# Shaping a nanobody against a DUF1330 domain-containing protein

The target, a DUF1330 domain-containing protein from the Bacteroidota/Chlorobiota group: MKNYIITQFIFLNEGKEEDFLQYEEAVLPLLKNHNGLLRWRIRPDKENIIHPAGDEQPFEIHIVYFDSKDDFLAYKNDPERLKHTGLAESAVKKIILIESEGTNRNEK

The starting nanobody: QVQLQESGGGLVQAGGSLRLSCAASGNTFSISFMGWYRQAPGKEREFVAGIVNGKPIYADSVKGRFTISRDNAKNTVYLQMNSLKPEDTAVYYCAALLTGNLLLYWGQGTQVTVSS

Structure prediction before any mutation:
């Protein structure tokens, strides 16, 4: 059962979309090595953000499930991810990151 | 927050050696990764070498020529660069990853120039 959930709102510097996508292509496949599952990868259109809490629009929203917090920490420290972090540094303006734990789902 | 201070860059002839140092200060108890990246003019910043949980990792282009080590008591990493090539010319940046962060903290960089 996936118990540790990472939600990210990812905001990019102008004109850096290709650099970020190159980074994602290299690092998202590593999730499977750490019991991670990219459950949702959402690219919102401006017109589909109905109640923004500011003027900024995220480029992408990710929801990733890990079996545990330790698995998330192992993904963060994966040598292959760390080899590509320079691309993210130039492209990413900011990330809003929410860490949460799953509980039992309601049974009906 | 953490601050990173690089030193040891300079000009060297091809085949020569340099040793870079990076000292971390501030909230250093949570550092899980320290390492080196480099950026040549007109190119993207690329990974060189790092230490993750006490284990060194290297980019293929520097394996066998560069050695990274860490003095945990001083929160300092060292990059020994041997058999330097003109292609190693770049600004070298120290980086650290802290618990709770997904992005690296960076130093200001130190210039390494390898002349032929």
């Amino acid at each position: 059962m996936k118990n540790y959930i990472i939600t990210q709102f990812i905001f990019l510097n102008e004109g850096k979309e290709e650099d970020f996508l190159q980074y994602e292509e290299a690092v998202l496949p590593l999730l499977k090595n750490h019991n991670g599952l990219l459950r949702w990868r959402i690219r919102p259109d401006k017109e589909n953000i109905i109640h923004p809490a500011g003027d900024e629009q995220p480029f992408e929203i990710h929801i990733v499930y890990f079996d545990s917090k330790d698995d998330f920490l192992a993904y963060k420290n994966d040598p292959e991810r760390l080899k590509h972090t320079g691309l993210a540094e130039s492209a990413v303006k900011k990330i809003i990151l929410i860490e949460s734990e799953g509980t039992n789902r309601n049974e009906k | 927050q953490v601050q990173l201070q690089e030193s040891g860059g300079g000009l060297v002839q091809a085949g020569g050696s340099l040793r870079l140092s990076c000292a971390a200060s501030g909230n250093t108890f949570s550092i899980s990764f320290m390492g080196w990246y480099r950026q040549a003019p007109g190119k993207e910043r690329e990974f060189v070498a790092g230490i993750v949980n006490g284990k060194p990792i290297y980019a293929d282009s520097v394996k066998g020529r560069f050695t990274i080590s860490r003095d945990n008591a001083k929160n300092t990493v060292y990059l020994q660069m041997n058999s330097l090539k003109p292609e190693d010319t770049a600004v070298y940046y120290c980086a650290a990853l802290l618990t709770g962060n997904l992005l690296l903290y960076w130093g200001q960089g130190t210039q390494v120039t390898v002349s032929s």

The site is mostly helical, formed by the target's Asp19 and residues from Phe72 to Glu89, with strand residues Gln8, Ile95 and Leu97 and loop residue Val92 alongside. Numbering runs sequentially along each chain and follows no antibody scheme.

All structures and binding outcomes here are computed predictions, untested by experiment. Each step changes the best design so far, called the baseline. The starting nanobody has no reliably modelled position on the target.

## Step 1: Ser32→Arg

Should Ser32→Arg in CDR1 be avoided? Yes, predicted binding drops.

A small hydroxyl side chain gives way to a long, positively charged one. Neither version docks convincingly, so contacts cannot explain the loss. Ser32 stays.

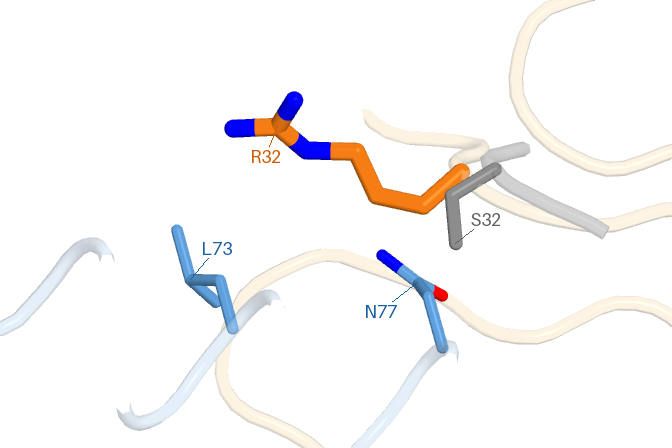
Ser32→Arg with the target's Leu73 and Asn77, showing the old side chain in gray, the new one in orange and target residues in blue. Throughout, dashed lines are the polar contacts of just the one model drawn; the text counts only contacts that most of the models share.

## Step 2: Tyr58→Gln and Leu102→Glu

Do Tyr58→Gln in CDR2 and Leu102→Glu in CDR3 make this a better binder? No, the prediction is for a worse one.

Both changes trade hydrophobic surface for polar groups. With no dependable pose before or after, neither can be singled out, and both are dropped.

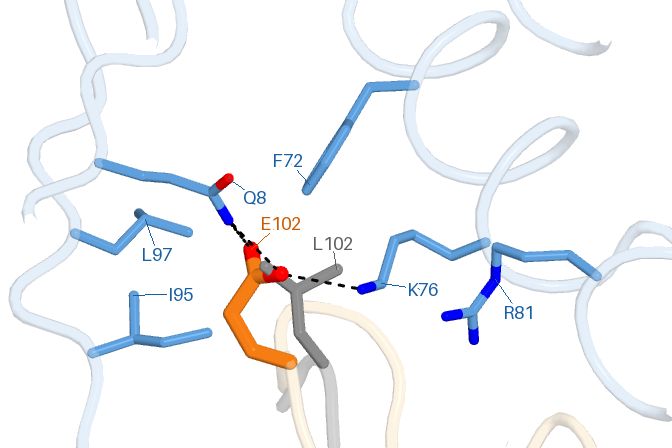
Leu102→Glu with the target's Gln8, Phe72, Lys76, Arg81, Ile95 and Leu97.

## Step 3: Leu103→Arg

Is Leu103→Arg in CDR3 affinity-enhancing, affinity-reducing or affinity-neutral? It is predicted to be neutral.

The variant can be placed on the target, unlike the baseline, but its arginine only grazes the target's Glu89 and Lys94. Such light contact with mixed charges probably offers little. Leu103 remains.

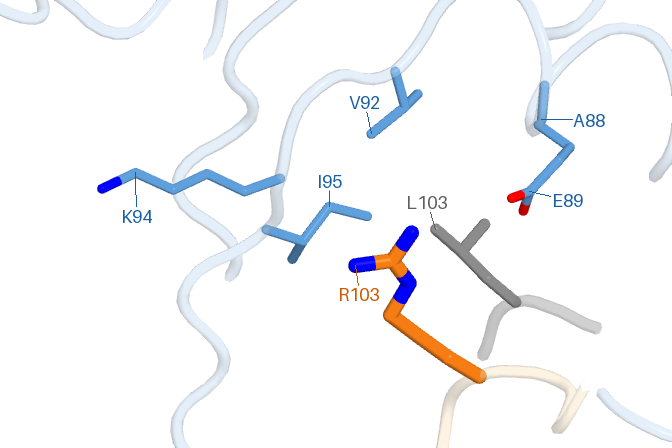
Leu103→Arg with the target's Ala88, Glu89, Val92, Lys94 and Ile95.

## Step 4: Val52→Leu

What happens to binding if we go with Val52→Leu in CDR2? In the model, it gets weaker.

Leucine is also hydrophobic, but it is longer and branches farther from the backbone. Neither design settles on the target, which leaves the cause open. Val52 is kept.

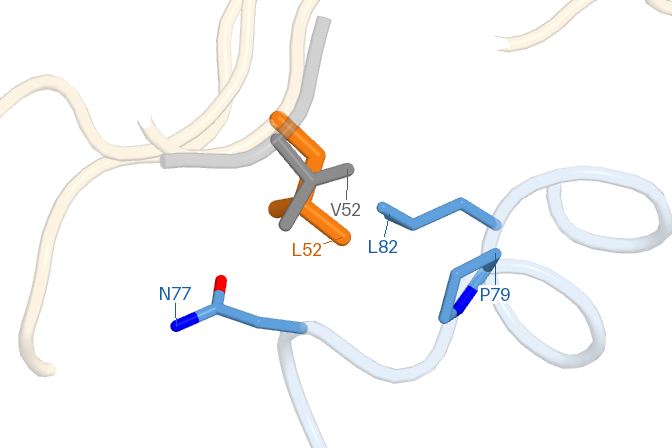
Val52→Leu with the target's Asn77, Pro79 and Leu82.

## Step 5: Thr99→Glu

Which is predicted to bind more tightly, the baseline or the variant with Thr99→Glu in CDR3? The variant, which becomes the new baseline.

The nanobody now takes a defined pose, with the backbone of Glu99 hydrogen-bonding to the target's Lys76. The binder's Leu97 rests against that lysine, and its Asn101 makes a backbone hydrogen bond to it too. A negative charge may suit this lysine-bearing surface, though a backbone bond alone does not explain a preference for glutamate.

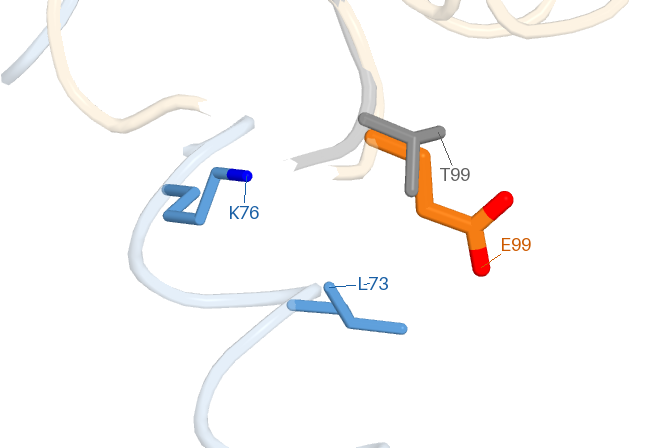
Thr99→Glu with the target's Leu73 and Lys76.

## Step 6: Leu97→Ile, Glu99→Pro and Asn101→Asp

Should the CDR3 combination of Leu97→Ile, Glu99→Pro and Asn101→Asp be avoided? Yes, modelled binding falls.

All three original residues engage the target's Lys76, and the variant loses its defined pose. Isoleucine shifts a branch point, proline restricts the backbone and removes its amide hydrogen, and aspartate adds charge. Any of these could disturb the loop's fit, and none is kept.

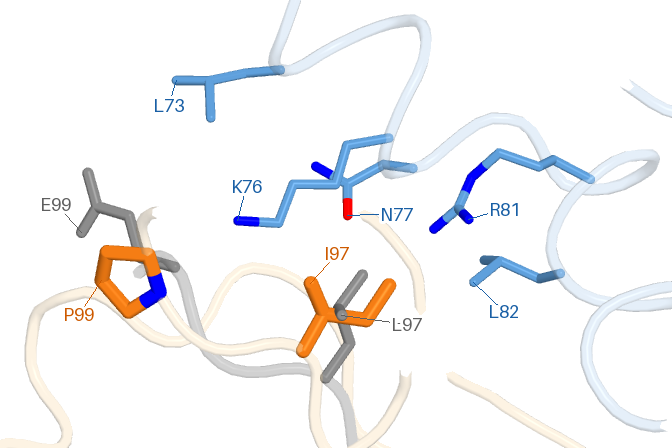
Leu97→Ile and Glu99→Pro with the target's Leu73, Lys76, Asn77, Arg81 and Leu82.

## Step 7: Phe33→Gly and Asn101→Asp

Do Phe33→Gly in CDR1 and Asn101→Asp in CDR3 yield a better binder? No, a far worse one is predicted.

In the baseline, Phe33 lies against the target's Leu82 while Asn101 bonds through its backbone to the target's Lys76. The variant no longer docks reliably. Deleting the ring is a plausible cause, but Asp101 also appears in the previous step's loss and may contribute. Both are discarded.

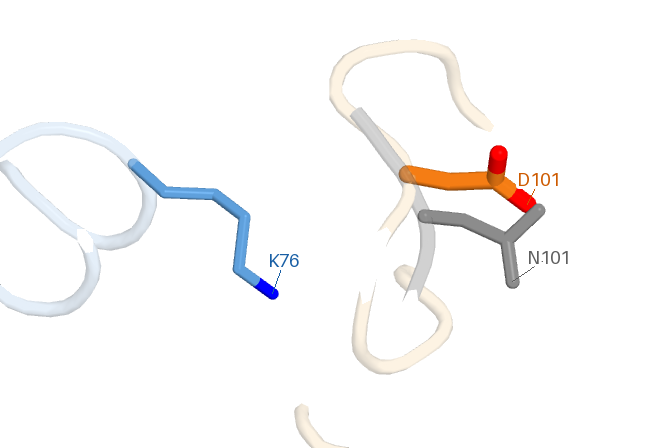
Asn101→Asp with the target's Lys76.

## Step 8: Asn53→Phe

Does Asn53→Phe in CDR2 enhance affinity, reduce it or leave it alone? It is predicted to enhance affinity, and it joins the baseline.

Asn53 has no lasting contact, whereas the phenylalanine leans on the target's Asn77. In CDR3, Leu102 gains a backbone hydrogen bond to the target's Arg81, and Leu103 meets the target's Val92. The broad ring seems to fill unused space and may help seat the whole nanobody.

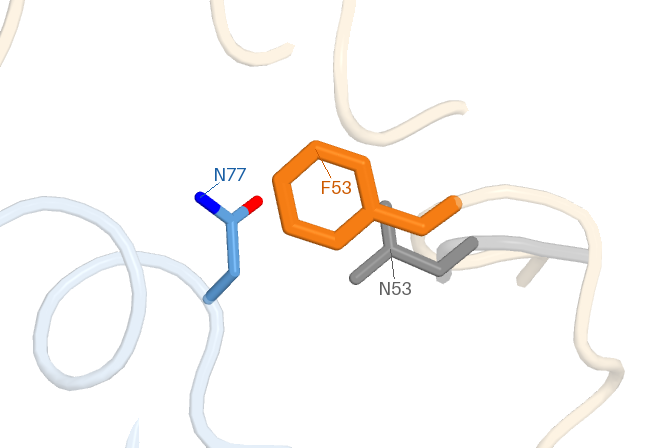
Asn53→Phe with the target's Asn77.

## Step 9: Val52→Met

What happens to binding with Val52→Met in CDR2? Predicted binding becomes much weaker.

Val52 sits against the target's Asn77, and with methionine the pose becomes uncertain. Leucine also did worse here, so hydrophobicity alone is evidently insufficient. The position probably needs valine's compact shape, and Val52 stays.

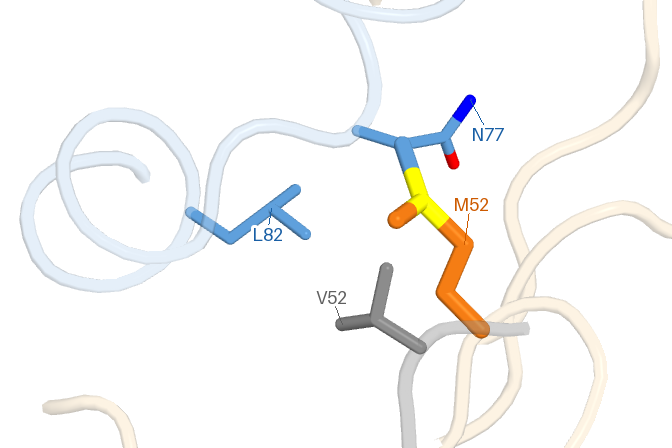
Val52→Met with the target's Asn77 and Leu82.

## Step 10: Ser32→Thr, Lys55→Arg and Asn101→Ser

Which should bind more tightly, the baseline or a variant with Ser32→Thr in CDR1, Lys55→Arg in CDR2 and Asn101→Ser in CDR3? The prediction favors the variant, and all three changes carry forward.

Thr32 preserves serine's hydrogen bond to the target's Asn77, and Ser101 preserves the backbone bond to the target's Lys76. Position 55 makes no steady contact either way. The binder's Leu102 shifts from the target's Leu97 to its Ile95.

Meanwhile, the binder's Leu98 loses a backbone bond to Lys76, and its Glu99 loses a salt bridge with the target's Lys69. These contacts do not clearly explain the gain, and no single change can take the credit.

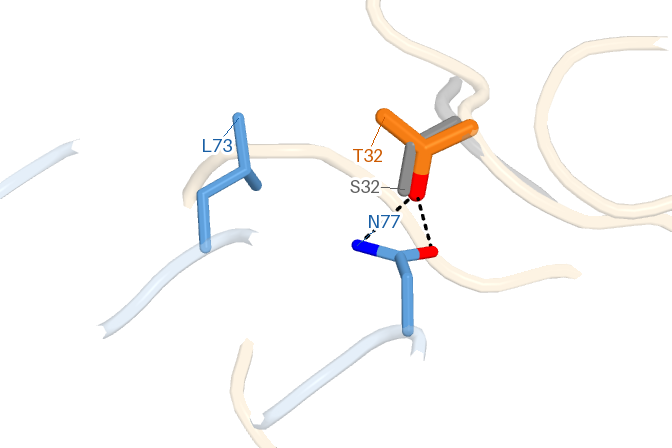
Ser32→Thr with the target's Leu73 and Asn77.

## Step 11: Val52→Asn and Leu97→Gln

Should Val52→Asn in CDR2 with Leu97→Gln in CDR3 be avoided? Yes, computed binding drops sharply.

Val52 nestles against the target's Asn77 and Leu82, and the binder's Leu97 against the target's Lys76. With amides in both places, the pose is lost. Lysine has a long hydrocarbon stem, so a nonpolar neighbor can suit it despite its charge. Lost hydrophobic contact is a likely cause, though the changes cannot be separated. Neither is kept.

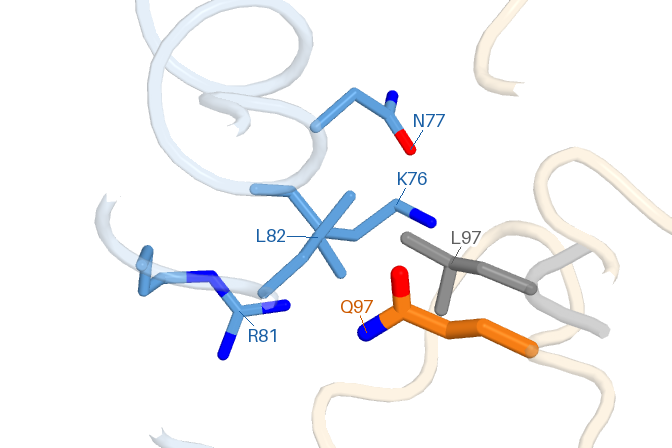
Leu97→Gln with the target's Lys76, Asn77, Arg81 and Leu82.

## Step 12: Phe33→Tyr

Does Phe33→Tyr in CDR1 make this a better binder? No, it is predicted to be about the same.

Either ring covers the target's Leu82, and the added hydroxyl finds no hydrogen-bonding partner on the target. The binder's Glu99 and Leu102 lose touch with the target's Leu73 and Ile95, respectively, at no evident cost. The baseline keeps Phe33.

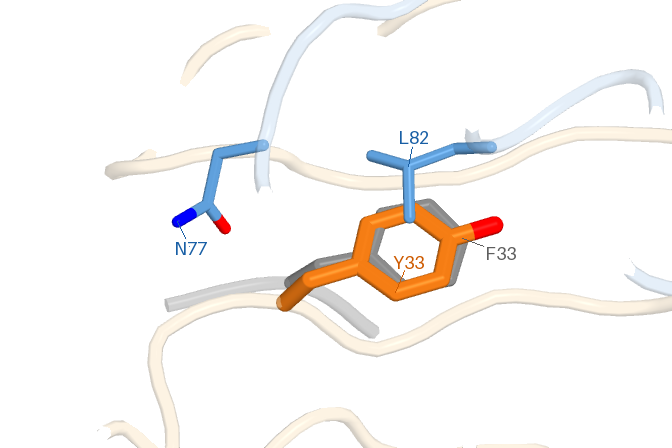
Phe33→Tyr with the target's Asn77 and Leu82.

## Step 13: Thr32→Ser, Leu103→Ile and Leu104→Tyr

Is Thr32→Ser in CDR1, together with Leu103→Ile and Leu104→Tyr in CDR3, enhancing, reducing or neutral for affinity? Strongly reducing, according to the prediction.

In the baseline, Thr32 bonds to the target's Asn77 and Leu103 touches its Glu89. Leu104 lies against the target's Thr85 and makes a backbone bond to Glu89. The variant has no trustworthy pose. Serine made the Asn77 bond in an earlier baseline, so the reshaped CDR3 side chains are the likelier cause. All three changes are set aside.

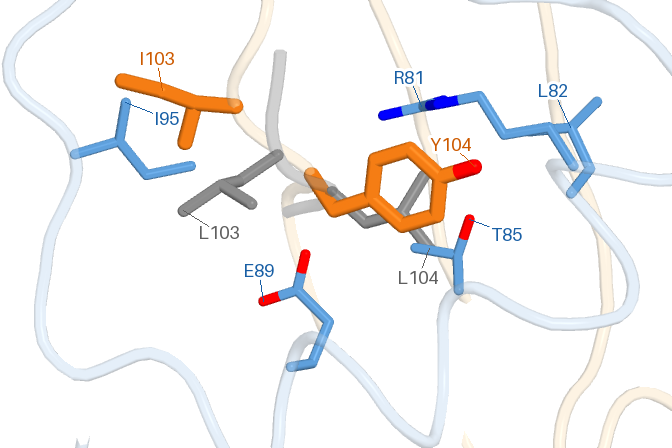
Leu104→Tyr and Leu103→Ile, laid onto the baseline's pose, with the target's Arg81, Leu82, Thr85, Glu89 and Ile95.

## Step 14: Phe33→Tyr and Gly100→Ser

What happens if we pair Phe33→Tyr in CDR1 with Gly100→Ser in CDR3? Predicted binding improves, and both enter the baseline.

The ring at 33 still meets the target's Leu82, and position 100 still only brushes the target's Lys76. Tyr33 alone was neutral on this same baseline, which points to Ser100, by itself or in concert with the tyrosine. No new contact explains the gain, but replacing flexible glycine may steady the loop.

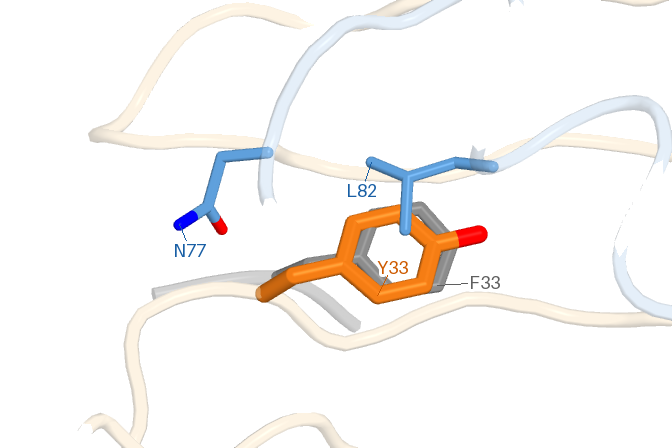
Phe33→Tyr with the target's Asn77 and Leu82.

## Step 15: Phe29→Asp and Leu104→Phe

Which is expected to bind more tightly, the baseline or a variant with Phe29→Asp in CDR1 and Leu104→Phe in CDR3? The baseline, which stays.

Position 29 makes no steady target contact in either form. Phe104 keeps leucine's contact with the target's Thr85 and also reaches its Leu82, while the binder's Leu98 regains its backbone bond to the target's Lys76. Added contacts therefore do not guarantee a gain. The larger ring may fit awkwardly, or losing Phe29 may unsettle CDR1 from within.

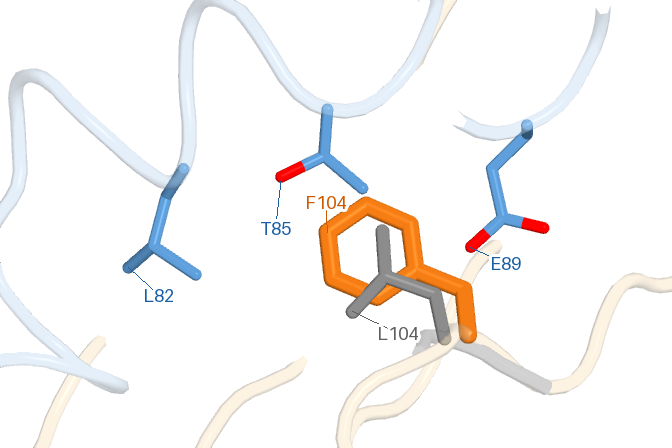
Leu104→Phe with the target's Leu82, Thr85 and Glu89.

## Step 16: Tyr33→His and Ser101→Gly

Should Tyr33→His in CDR1 with Ser101→Gly in CDR3 be avoided? Yes, predicted binding falls steeply, and both are dropped.

His33 still touches the target's Leu82, and Gly101 retains the backbone bond to its Lys76. Elsewhere, Val52 loses the target's Leu82, Phe53 loses its Leu73, and Leu102 slips from its Ile95 to its Leu97. New hydrogen bonds, from the binder's Tyr37 to Thr85 and from its Leu98 backbone to Lys76, do not compensate. A smaller, more polar ring, a looser loop or both may alter how the nanobody sits.

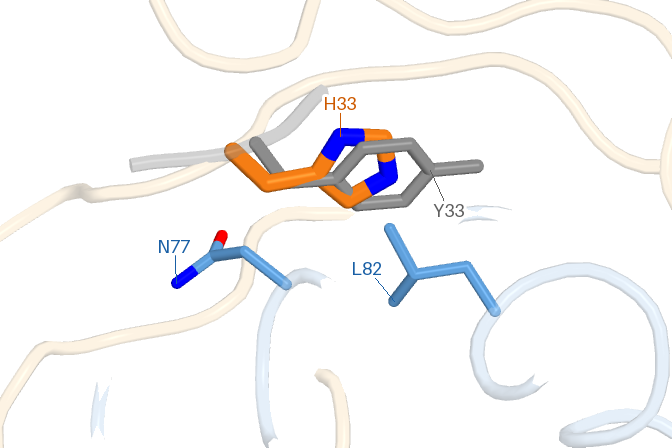
Tyr33→His with the target's Asn77 and Leu82.

## Step 17: Thr32→Leu and Leu102→Gln

Do Thr32→Leu in CDR1 and Leu102→Gln in CDR3 make a better binder? No, the model gives a far worse one, and the baseline stands.

Leu32 cannot make threonine's hydrogen bond to the target's Asn77 and merely skims it, Leu73 and Lys76. Leu102 fits among the target's Gln8, Phe72, Lys76 and Ile95. Gln102 gives up that packing for a hydrogen bond to Gln8 and contact with the target's Leu97, while keeping the backbone bond to Arg81.

The binder's Val52 and Phe53 again lose Leu82 and Leu73, although its Leu98 gains the Lys76 bond and its Leu103 reaches Val92. Each change plausibly mismatches its surroundings, but their separate costs are unknown.

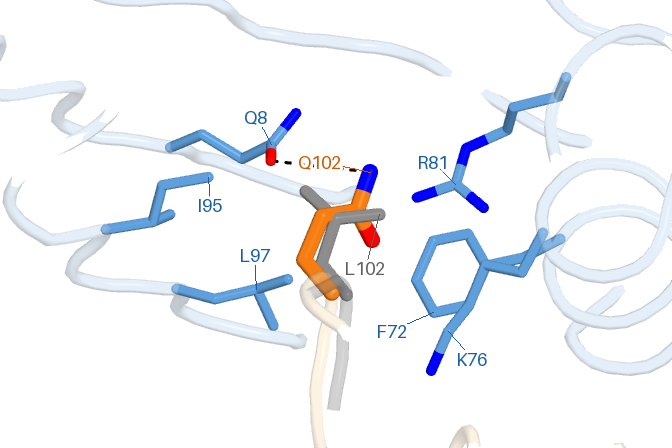
Leu102→Gln with the target's Gln8, Phe72, Lys76, Arg81, Ile95 and Leu97.

## Step 18: Tyr33→Phe, Phe53→Asn and Ser100→Gly

Are Tyr33→Phe in CDR1, Phe53→Asn in CDR2 and Ser100→Gly in CDR3 together enhancing, reducing or neutral for affinity? They are predicted to reduce it greatly, and none is adopted.

Positions 33 and 100 keep their contacts, but Asn53 abandons the target's Leu73 and Asn77. Val52 loses the target's Leu82, and Leu102 trades its Ile95 for its Leu97. The binder's Leu98 and Leu103 again pick up Lys76 and Val92. These reversions undo the gains of both steps 8 and 14, so the loss probably reflects more than the missing ring at 53.

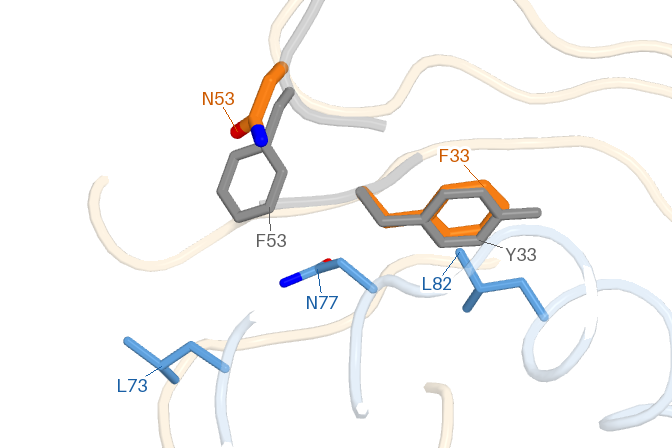
Tyr33→Phe and Phe53→Asn with the target's Leu73, Asn77 and Leu82.

## What this target wants from a binder

The best design comes from step 14: QVQLQESGGGLVQAGGSLRLSCAASGNTFSITYMGWYRQAPGKEREFVAGIVFGRPIYADSVKGRFTISRDNAKNTVYLQMNSLKPEDTAVYYCAALLESSLLLYWGQGTQVTVSS

It carries Ser32→Thr, Phe33→Tyr, Asn53→Phe, Lys55→Arg, Thr99→Glu, Gly100→Ser and Asn101→Ser. It is predicted to bind far better than the start, with moderate confidence in the modelled interface.

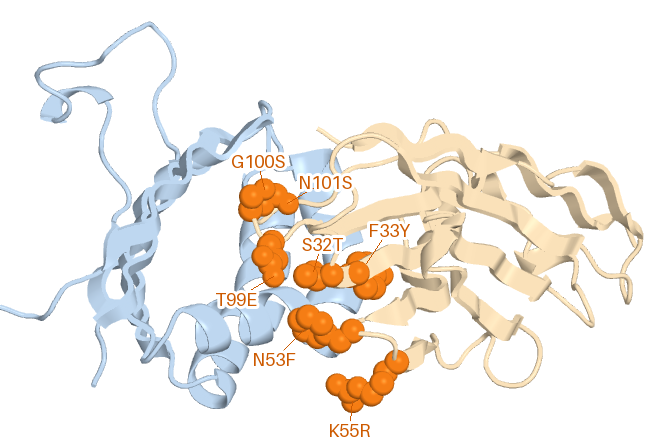
The final complex, with the target in pale blue, the binder in pale orange and side chains that differ from the start as orange spheres.

In CDR1 and CDR2, the predictions favor a small hydroxyl side chain at 32 to bond with the target's Asn77, and phenylalanine or tyrosine at 33 over its Leu82. They prefer compact valine at 52 and phenylalanine at 53, the latter spanning the target's Leu73 and Asn77.

In CDR3, they favor a loop gathered around the target's Lys76, with Leu97 against it, backbone bonds from Glu99 and Ser101, and serine at 100. The binder's Leu102 fits beside the target's Phe72 and Ile95, its Leu103 meets Ile95, and its Leu104 meets Thr85.

The remaining contacts come from positions that were never varied. The binder's Tyr37 bonds to the backbone of the target's Leu82, its Phe47 meets Lys83, and its Ile57 meets Pro79. Its Arg45 forms a salt bridge with the target's Glu89, to which its Trp106 also hydrogen-bonds. Its Glu44 touches the target's Leu87 but sits near the like-charged Asp19.

The clearest things to avoid, by these predictions, are arginine at the binder's position 32 and longer side chains at 52. Polar residues at 97 or 102, glycine or histidine at 33, aspartate or glycine at 101 and aromatic rings at 104 also look unfavorable, though each was tried only alongside other changes.